An aspartate in a loop, just ahead of a short β-strand flanked by helices, is the landmark of this site on arsenate reductase from Echinimonadaceae. The binder is a nanobody, numbered sequentially along its chain. The structures and binding effects described here are model predictions, and experiments might show otherwise.

Target (possibly one domain of the protein): MSTHHATVYGISNCDTVRKARKWLEKNAIDFNFQDVREQPLAQSQLAEWASQVGWEVLFNKRSTSYRGLSDEQKQNLDEASAVALILEQPTLMKRPVLITGDTIIVGFNDKLYSPLLP

Starting nanobody: QVQLQESGGGLVQAGGSLRLSCAASGRTISTYGMGWFRQAPGKEREFVATISWDARSIYYTDSVKGRFTISRDNAKNTVYLQMNSLKPDDTAVYYCAASNVVTEDMRPASLFRYWGQGTQVTVSS

A model of the two together, with the target as the first chain:
């Protein structure tokens, strides 16, 4: 395979997202980037991801946005409320999320992305 | 569509060893996380071992650490569970599972979309 197309979702000024994009460019892997603040995810798209991976995998409990949630919001988290919260505050989603074929990669490091190499 | 088929189960005396195999078909598992889970009669299915696609993130439930080894051979599209020093408490149906989600922690069963039919392991005292 001479090229491998992927879509990377994230926030463009996030260090981890910048590292992922640089890694893909360095390795000549074709990709589209979607900044989810500029081009928000559709509810149905995010709900599908949450169903496939589990909302807990997508949810960024290490963010300032999470620390800002009320105790009631944290206590009542489920798939539907997690999706709604991420749509309102994209920093509540772990990033980047890379989609290629039926595979979803959550987060970035060299090890996670190495299957994309020919 | 990933299909998983376990083999290698059977009856073994305590202290013995078995090697389980999980053959995948339909798609390559080279970018999939893989796991072994088990279910004893009257109990819930429990995590035994998981291995990331590149075999660098491996987790075991506490009761099997040091005795069980999960491994994978992506060229053969197969995952293994080497079970040594078996105990009667290891008696269960063992299930192979696969996930198209790639992340560093693959322990939660909810990450695994594809499951095999299971293979029985019985450890007699």
């Amino acid at each position: 395979m001479s090229t491998h197309h992927a879509t990377v979702y994230g926030i463009s000024n996030c260090d981890t997202v910048r590292k992922a994009r640089k890694w893909l460019e360095k390795n000549a892997i074709d990709f589209n980037f979607q900044d989810v603040r500029e081009q928000p995810l559709a509810q149905s798209q995010l709900a599908e991801w949450a169903s496939q991976v589990g909302w807990e995998v997508l949810f960024n409990k290490r963010s300032t946005s999470y620390r800002g949630l009320s105790d009631e919001q944290k206590q009542n988290l489920d798939e539907a409320s997690a999706v709604a919260l991420i749509l309102e505050q994209p920093t509540l989603m772990k990033r980047p999320v890379l989609i290629t074929g039926d595979t979803i990669i959550v987060g970035f490091n060299d090890k996670l992305y190495s299957p994309l190499l020919p | 569509q990933v299909q998983l088929q376990e083999s290698g189960g059977g009856l073994v005396q305590a202290g013995g060893s078995l090697r389980l195999s999980c053959a995948a078909s339909g798609r390559t598992i080279s970018t999939y996380g893989m796991g072994w889970f088990r279910q004893a009669p009257g109990k819930e299915r429990e995590f035994v071992a998981t291995i990331s696609w590149d075999a660098r993130s491996i987790y075991y439930t506490d009761s099997v650490k040091g005795r069980f080894t999960i491994s994978r051979d992506n060229a053969k599209n197969t995952v293994y569970l080497q079970m040594n020093s078996l105990k009667p408490d290891d008696t269960a149906v063992y299930y192979c599972a696969a996930s198209n989600v790639v992340t560093e922690d693959m322990r939660p069963a909810s990450l695994f979309r594809y499951w095999g039919q299971g293979t029985q392991v019985t450890v007699s005292s």

The aspartate is target Asp102, which forms a salt bridge with Arg27 and a hydrogen bond with Tyr32, both in the nanobody's CDR1. In CDR3, Asn100 and Val102 pair backbone to backbone with the target strand, Thr103 to Val106. CDR2 reaches target Ser114 and Pro115. Each round edits the best design so far, called the template.

## Round 1: positions 27 and 103

The predicted change in binding for R27K with T103I is negligible. Lys27 keeps the salt bridge to target Asp102. In CDR3, Thr103 only grazes target Val106 and Leu112, whereas Ile103 rests against target Val57 and Val106. The added nonpolar contact brings the pair no net gain, and neither edit is kept.

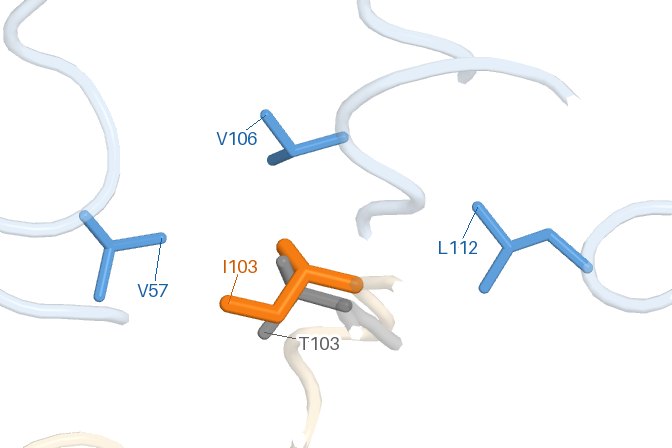
T103I beside target Val57, Val106 and Leu112, with the old side chain gray, the new one orange and target residues blue. Only one of the repeated predictions is pictured each time, with dashes for its possible hydrogen bonds; the description keeps to bonds found in a majority of the models.

## Round 2: position 27

Introduced alone, R27K is a neutral change for predicted binding. Lysine and arginine both carry a positive charge on a long, flexible arm, and either reaches target Asp102. The template retains Arg27.

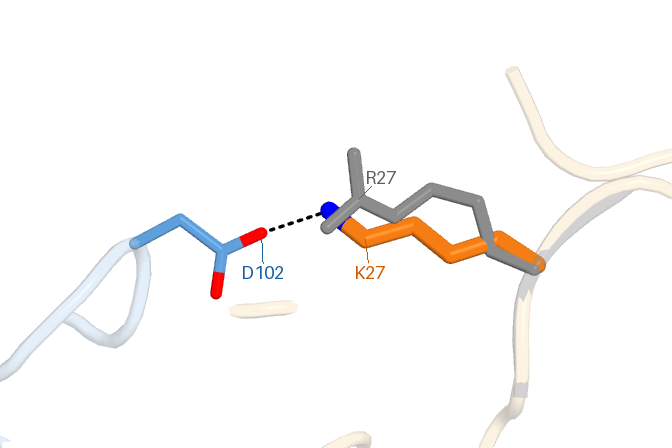
R27K and target Asp102, with the old binder laid onto the new pose.

## Round 3: positions 103 and 111

By the model's reckoning, the variant with T103I and L111I is about as good a binder as the template. Ile103 again meets target Val57 and Val106. Farther along CDR3, Leu111 lies against target Val57, while Ile111 merely brushes target Gln52 and Val53. A gain and a loss may cancel, or both may be unimportant. Neither edit is adopted.

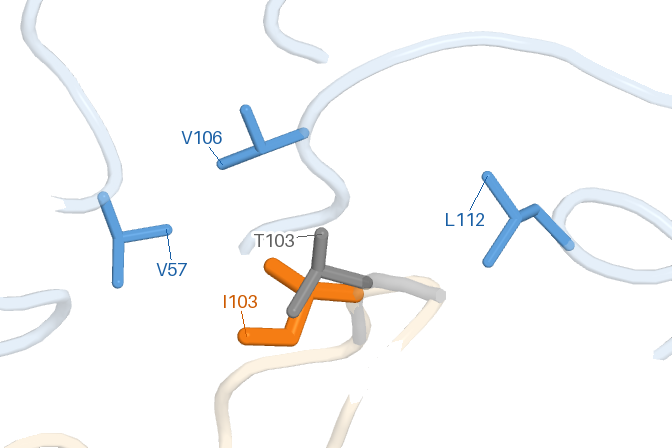
T103I with target Val57, Val106 and Leu112.

## Round 4: position 104

Upon E104D, the complex is predicted to form less readily. Glu104 of CDR3 hydrogen-bonds to target Asn109 and leans on target Leu112, but the variant cannot be placed reliably. Aspartate has the same charge and is one methylene shorter, which suggests that reach matters here. Glu104 stays.

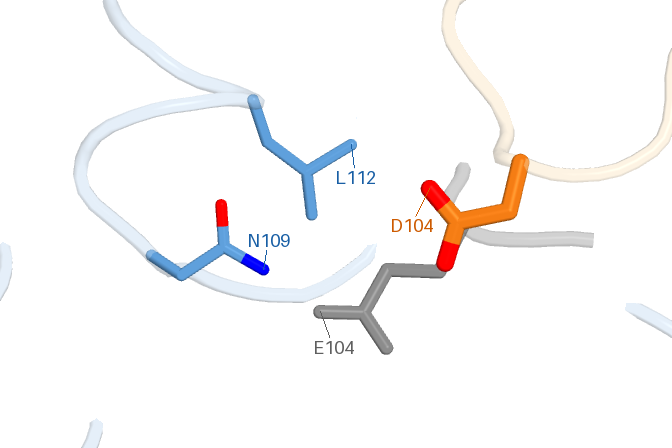
E104D with target Asn109 and Leu112.

## Round 5: position 102

For V102I, the computed change in binding is an increase. Val102 of CDR3 forms backbone hydrogen bonds with target Ile104 and Val106, and its side chain touches target Ile105. Ile102 preserves all this and also reaches target Thr103, Leu112 and Pro115, while binder Thr103 gains a hydrogen bond to the backbone of target Val106.

Isoleucine shares valine's β-branching, which suits a strand, and its extra carbon probably fills the largely nonpolar surface better. This variant becomes the template.

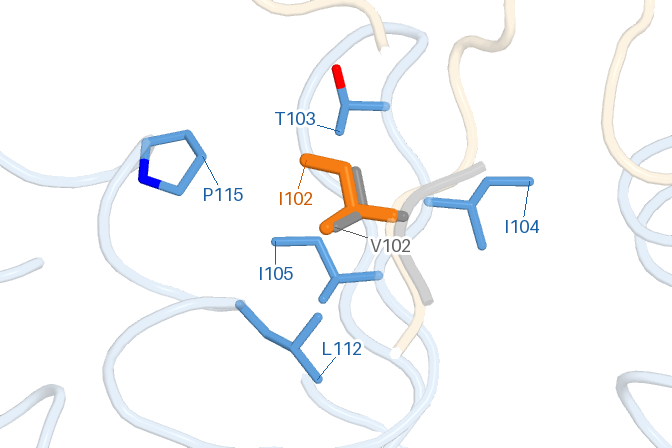
V102I among target Thr103, Ile104, Ile105, Leu112 and Pro115.

## Round 6: position 103

In this binder, T103V is a setback for predicted binding. Valine replaces the threonine hydroxyl with a methyl group. It still contacts target Val106 but loses the hydrogen bond to that residue's backbone, apparently a poor trade in this template. The edit is dropped.

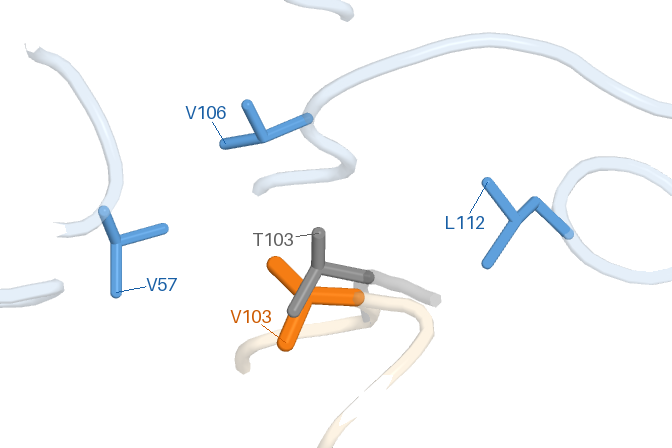
T103V near target Val57, Val106 and Leu112.

## Round 7: positions 102 and 111

The model rates the variant with I102P and L111D a far weaker binder than the template, and finds no dependable pose for it. Proline lacks the backbone NH that Ile102 can offer the target strand. Aspartate puts a charge where Leu111 meets target Val53 and Val57. Either could be damaging, and both are discarded.

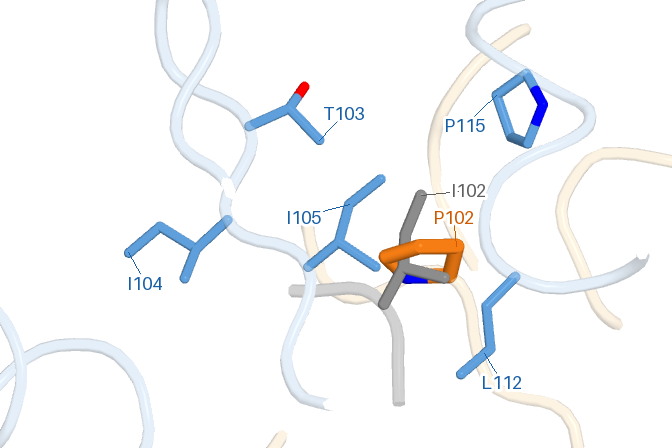
I102P with target Thr103, Ile104, Ile105, Leu112 and Pro115, the variant laid onto the earlier design's pose.

## Round 8: position 53

With W53G, the complex is expected to form more readily. Trp53 of CDR2 lies on target Ser114 and Pro115, whereas Gly53 hardly reaches the proline. Its neighbor Asp54 now hydrogen-bonds to target Ser114 and settles against both residues, although binder Ile102 loses contact with target Pro115.

Removing the bulky ring plausibly lets the loop adopt a better fit, so a large contact need not be the most useful one. Gly53 enters the template.

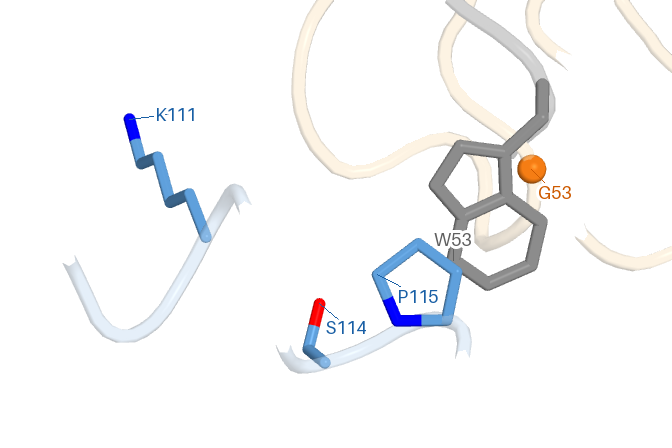
W53G near target Lys111, Ser114 and Pro115.

## Round 9: position 100

The predicted effect of N100Y is a large decrease in binding. Asn100 of CDR3 sits against target Asp102, hydrogen-bonds to its backbone and pairs with the backbone of target Ile104. The tyrosine variant has no trustworthy placement. A ring is probably too large to stand in for the compact amide, and Asn100 stays.

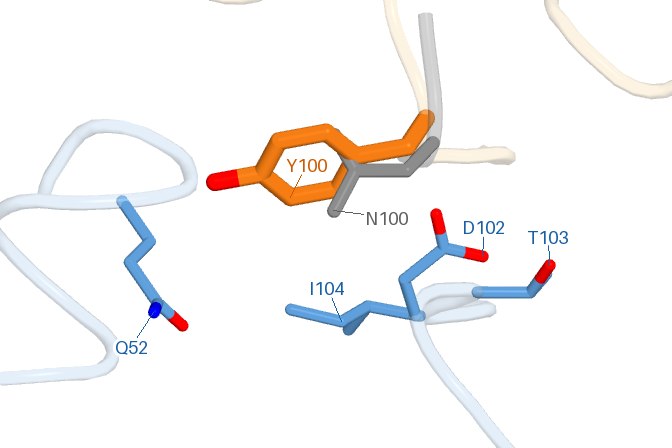
N100Y with target Gln52, Asp102, Thr103 and Ile104.

## Round 10: position 111

On its own, L111D is a severe setback for modelled binding. Leu111 makes only light contact with target Val53 and Val57 in this template, yet the variant's pose is undetermined. A carboxylate may be costly beside these valines, or may disturb CDR3 itself. The edit is rejected. It could account for round 7 by itself, leaving the proline's effect unknown.

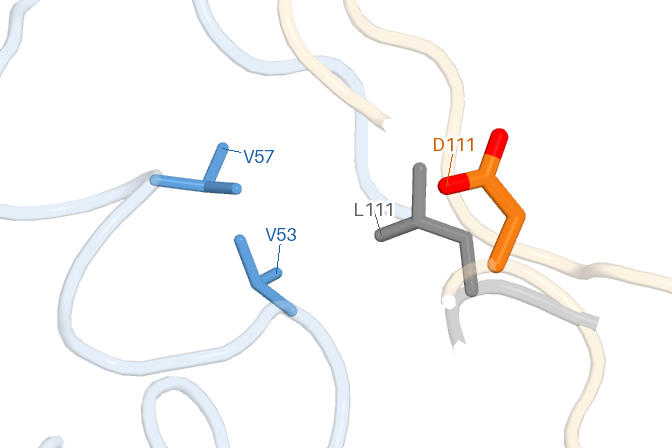
L111D beside target Val53 and Val57.

## Round 11: position 102

By the model's estimate, the I102W variant is a weaker binder than the template. Trp102 keeps the backbone pairing and the contacts with target Thr103 and Ile105, but exchanges target Leu112 for Pro115 and Leu116. Binder Leu111 gains contact with target Val57, while Asp54 no longer lies snugly against target Ser114. The indole seems to fit less well despite its longer reach, and Ile102 stays.

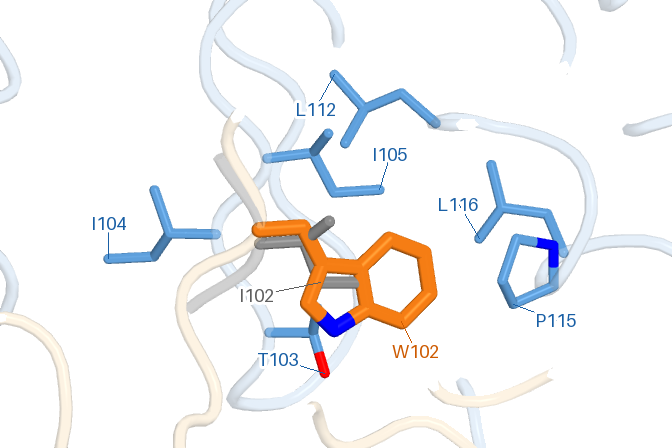
I102W among target Thr103, Ile104, Ile105, Leu112, Pro115 and Leu116.

## Round 12: position 102

Upon I102N, the complex is predicted to form far less readily, and no convincing arrangement emerges. Asparagine is near isoleucine in size, but it would present a polar amide to target Ile105 and Leu112. The position appears to need a nonpolar side chain as well as a backbone able to pair. The template is unchanged.

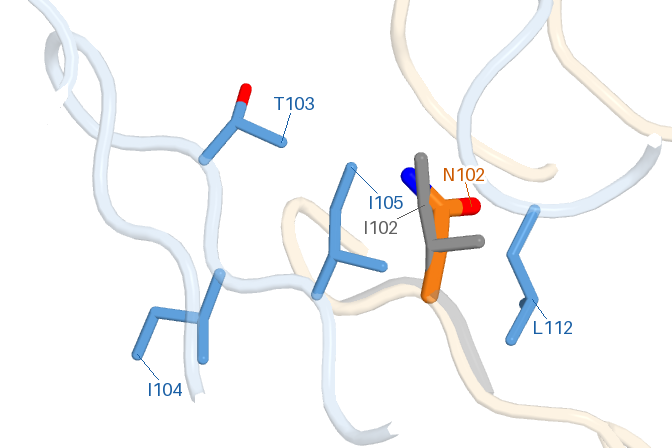
I102N with target Thr103, Ile104, Ile105 and Leu112.

## Round 13: position 103

The computed change in binding for T103V is an increase. In the present template, binder Thr103 contacts target Val57 and lacks the hydrogen bond it had in round 6. Val103 nestles against both target Val57 and Val106, and Arg56 of CDR2 gains contact with target Ser114.

The templates of the two rounds differ only by W53G. A likely reading is that valine helps once the hydroxyl has no bond to give up. Val103 is carried forward.

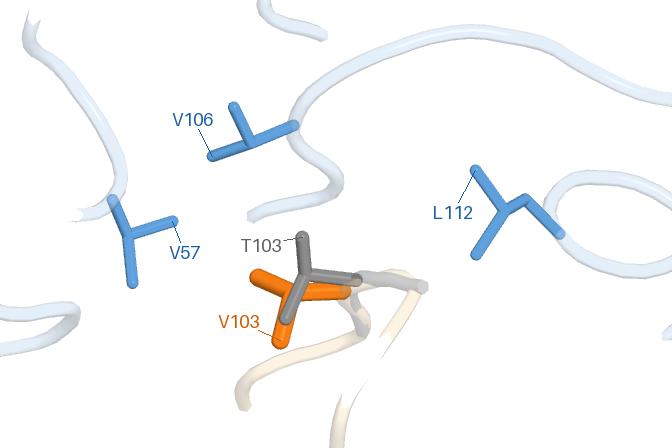
T103V with target Val57, Val106 and Leu112.

## Round 14: positions 54 and 102

Introduced together, D54F and I102L are a major setback for predicted binding. Phe54 only skims target Ser114, forfeiting the aspartate's hydrogen bond and its contact with target Pro115. Leu102 maintains the strand pairing but trades target Leu112 for Pro115. New contacts, from binder Thr31 to target Pro115 and binder Arg56 to target Lys111, do not compensate. The two edits' effects cannot be separated, and neither is kept.

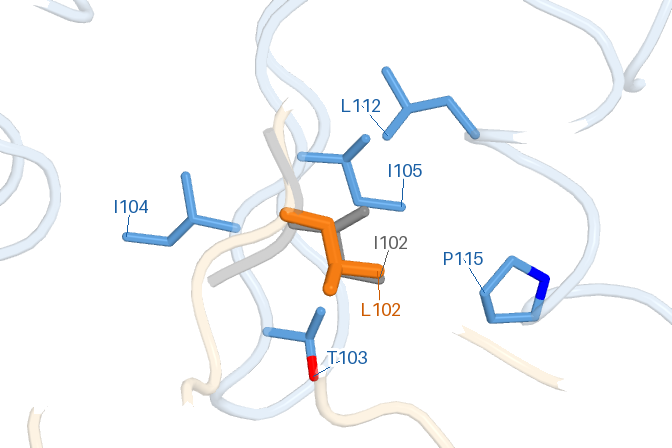
I102L among target Thr103, Ile104, Ile105, Leu112 and Pro115.

## Round 15: positions 56 and 103

The model judges the variant with R56F and V103F a much weaker binder than the template. Phe56 gives up the arginine's salt bridge to target Asp110 and scarcely meets target Ser114. Phe103 retains target Val57 and Val106 and extends to target Lys94.

Binder Leu111 gains contact with target Val57, but Asp54, Asn100 and Val101 loosen from target Ser114, Asp102 and Gln52, respectively. Lost charge, added bulk or both may be responsible, and the template stands.

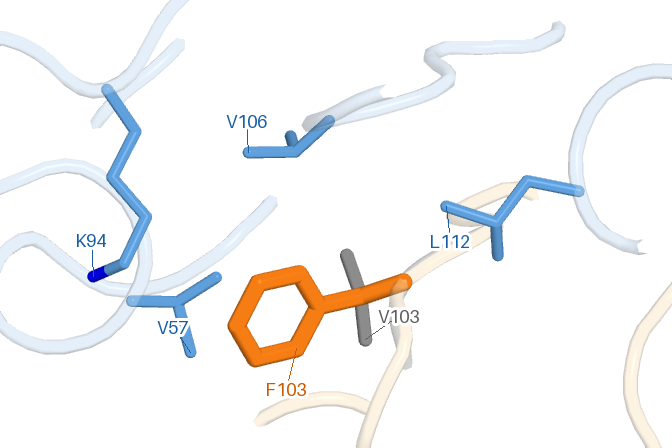
V103F with target Val57, Lys94, Val106 and Leu112.

## Round 16: positions 31 and 101

With T31S and V101Y, the complex is expected to form much less readily, and its geometry is uncertain. Thr31 of CDR1 lies at the fringe of target Thr103 and Pro115, while Val101 of CDR3 fits against target Gln52 and Val53. Crowding by tyrosine is a plausible cause, though neither edit is tested alone. Both are set aside.

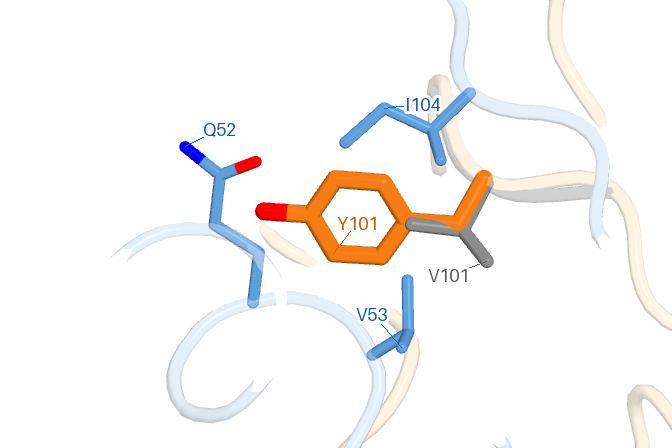
V101Y beside target Gln52, Val53 and Ile104.

## Round 17: position 101

For V101N, the predicted change in binding is a steep decrease. Asn101 still touches target Val53, adds contact with target Ile104 and hydrogen-bonds to the backbones of target Gln52 and Ile104. Binder Asn100 also gains a backbone hydrogen bond to target Thr103.

However, binder Tyr32 loses its bond to target Asp102, and Asp54 and Arg56 ease away from target Ser114. The new polar bonds seem to come at the expense of the wider fit. Val101 stays.

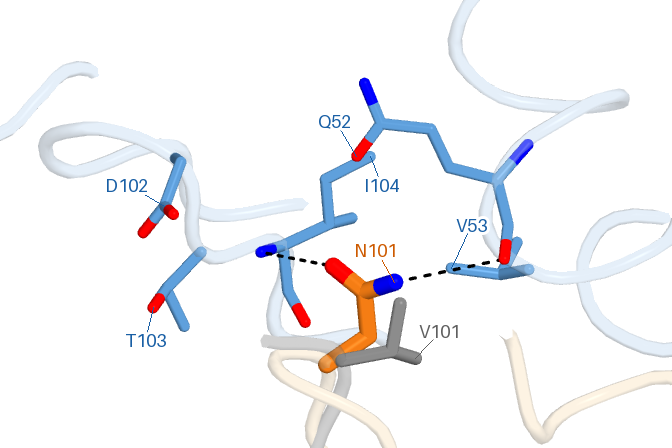
V101N with target Gln52, Val53, Asp102, Thr103 and Ile104.

## Round 18: positions 33 and 112

Introduced as a pair, G33T and F112Y are an improvement for predicted binding. Neither position 33 in CDR1 nor position 112 in CDR3 touches the target steadily, before or after, so the contacts do not explain the gain. An effect on the nanobody's own loops is possible. Both edits join the template.

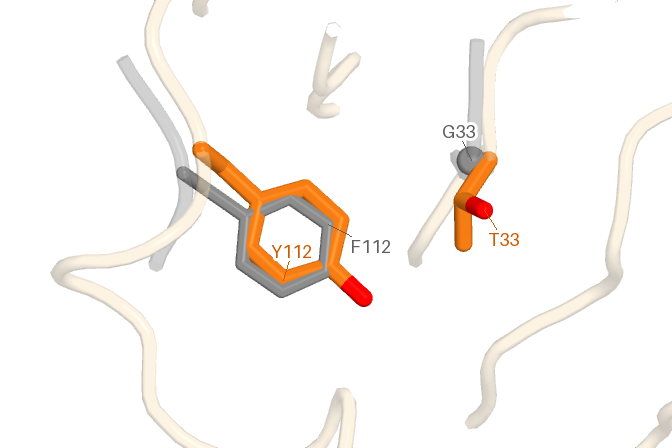
G33T and F112Y, with no target residue close enough to be drawn.

## What the target asks of a binder

The best design carries G33T, W53G, V102I, T103V and F112Y. Its predicted binding is far better than that of the starting nanobody, and its interface is modelled with confidence.

Final nanobody: QVQLQESGGGLVQAGGSLRLSCAASGRTISTYTMGWFRQAPGKEREFVATISGDARSIYYTDSVKGRFTISRDNAKNTVYLQMNSLKPDDTAVYYCAASNVIVEDMRPASLYRYWGQGTQVTVSS

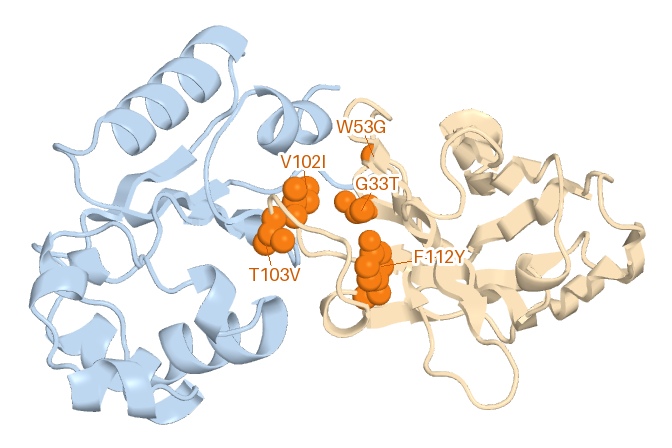
The final complex, with the target pale blue, the binder pale orange and side chains that differ from the start as orange spheres.

The predictions favor a CDR3 that pairs with the backbone of target Ile104 and Val106 and carries compact side chains. That means asparagine at binder position 100, valine at 101 against target Gln52 and Val53, and isoleucine at 102 against target Ile105 and Leu112. Valine suits binder position 103 in the Gly53 background, whereas threonine does better where its hydroxyl has a partner.

Around this core, the favored design offers arginine at binder position 27 to target Asp102, with lysine apparently equivalent, and Tyr32 adds a hydrogen bond. In CDR2, Gly53 accompanies Asp54 at target Ser114 and Arg56 at target Asp110. Binder Thr33 and Tyr112 are supported only as a pair.

The predictions argue against large rings at binder positions 100 and 102, a polar amide at 101 or 102, a shortened acid at 104 and a negative charge in place of Leu111. Extra contacts at one position are a poor guide when the rest of the interface loosens.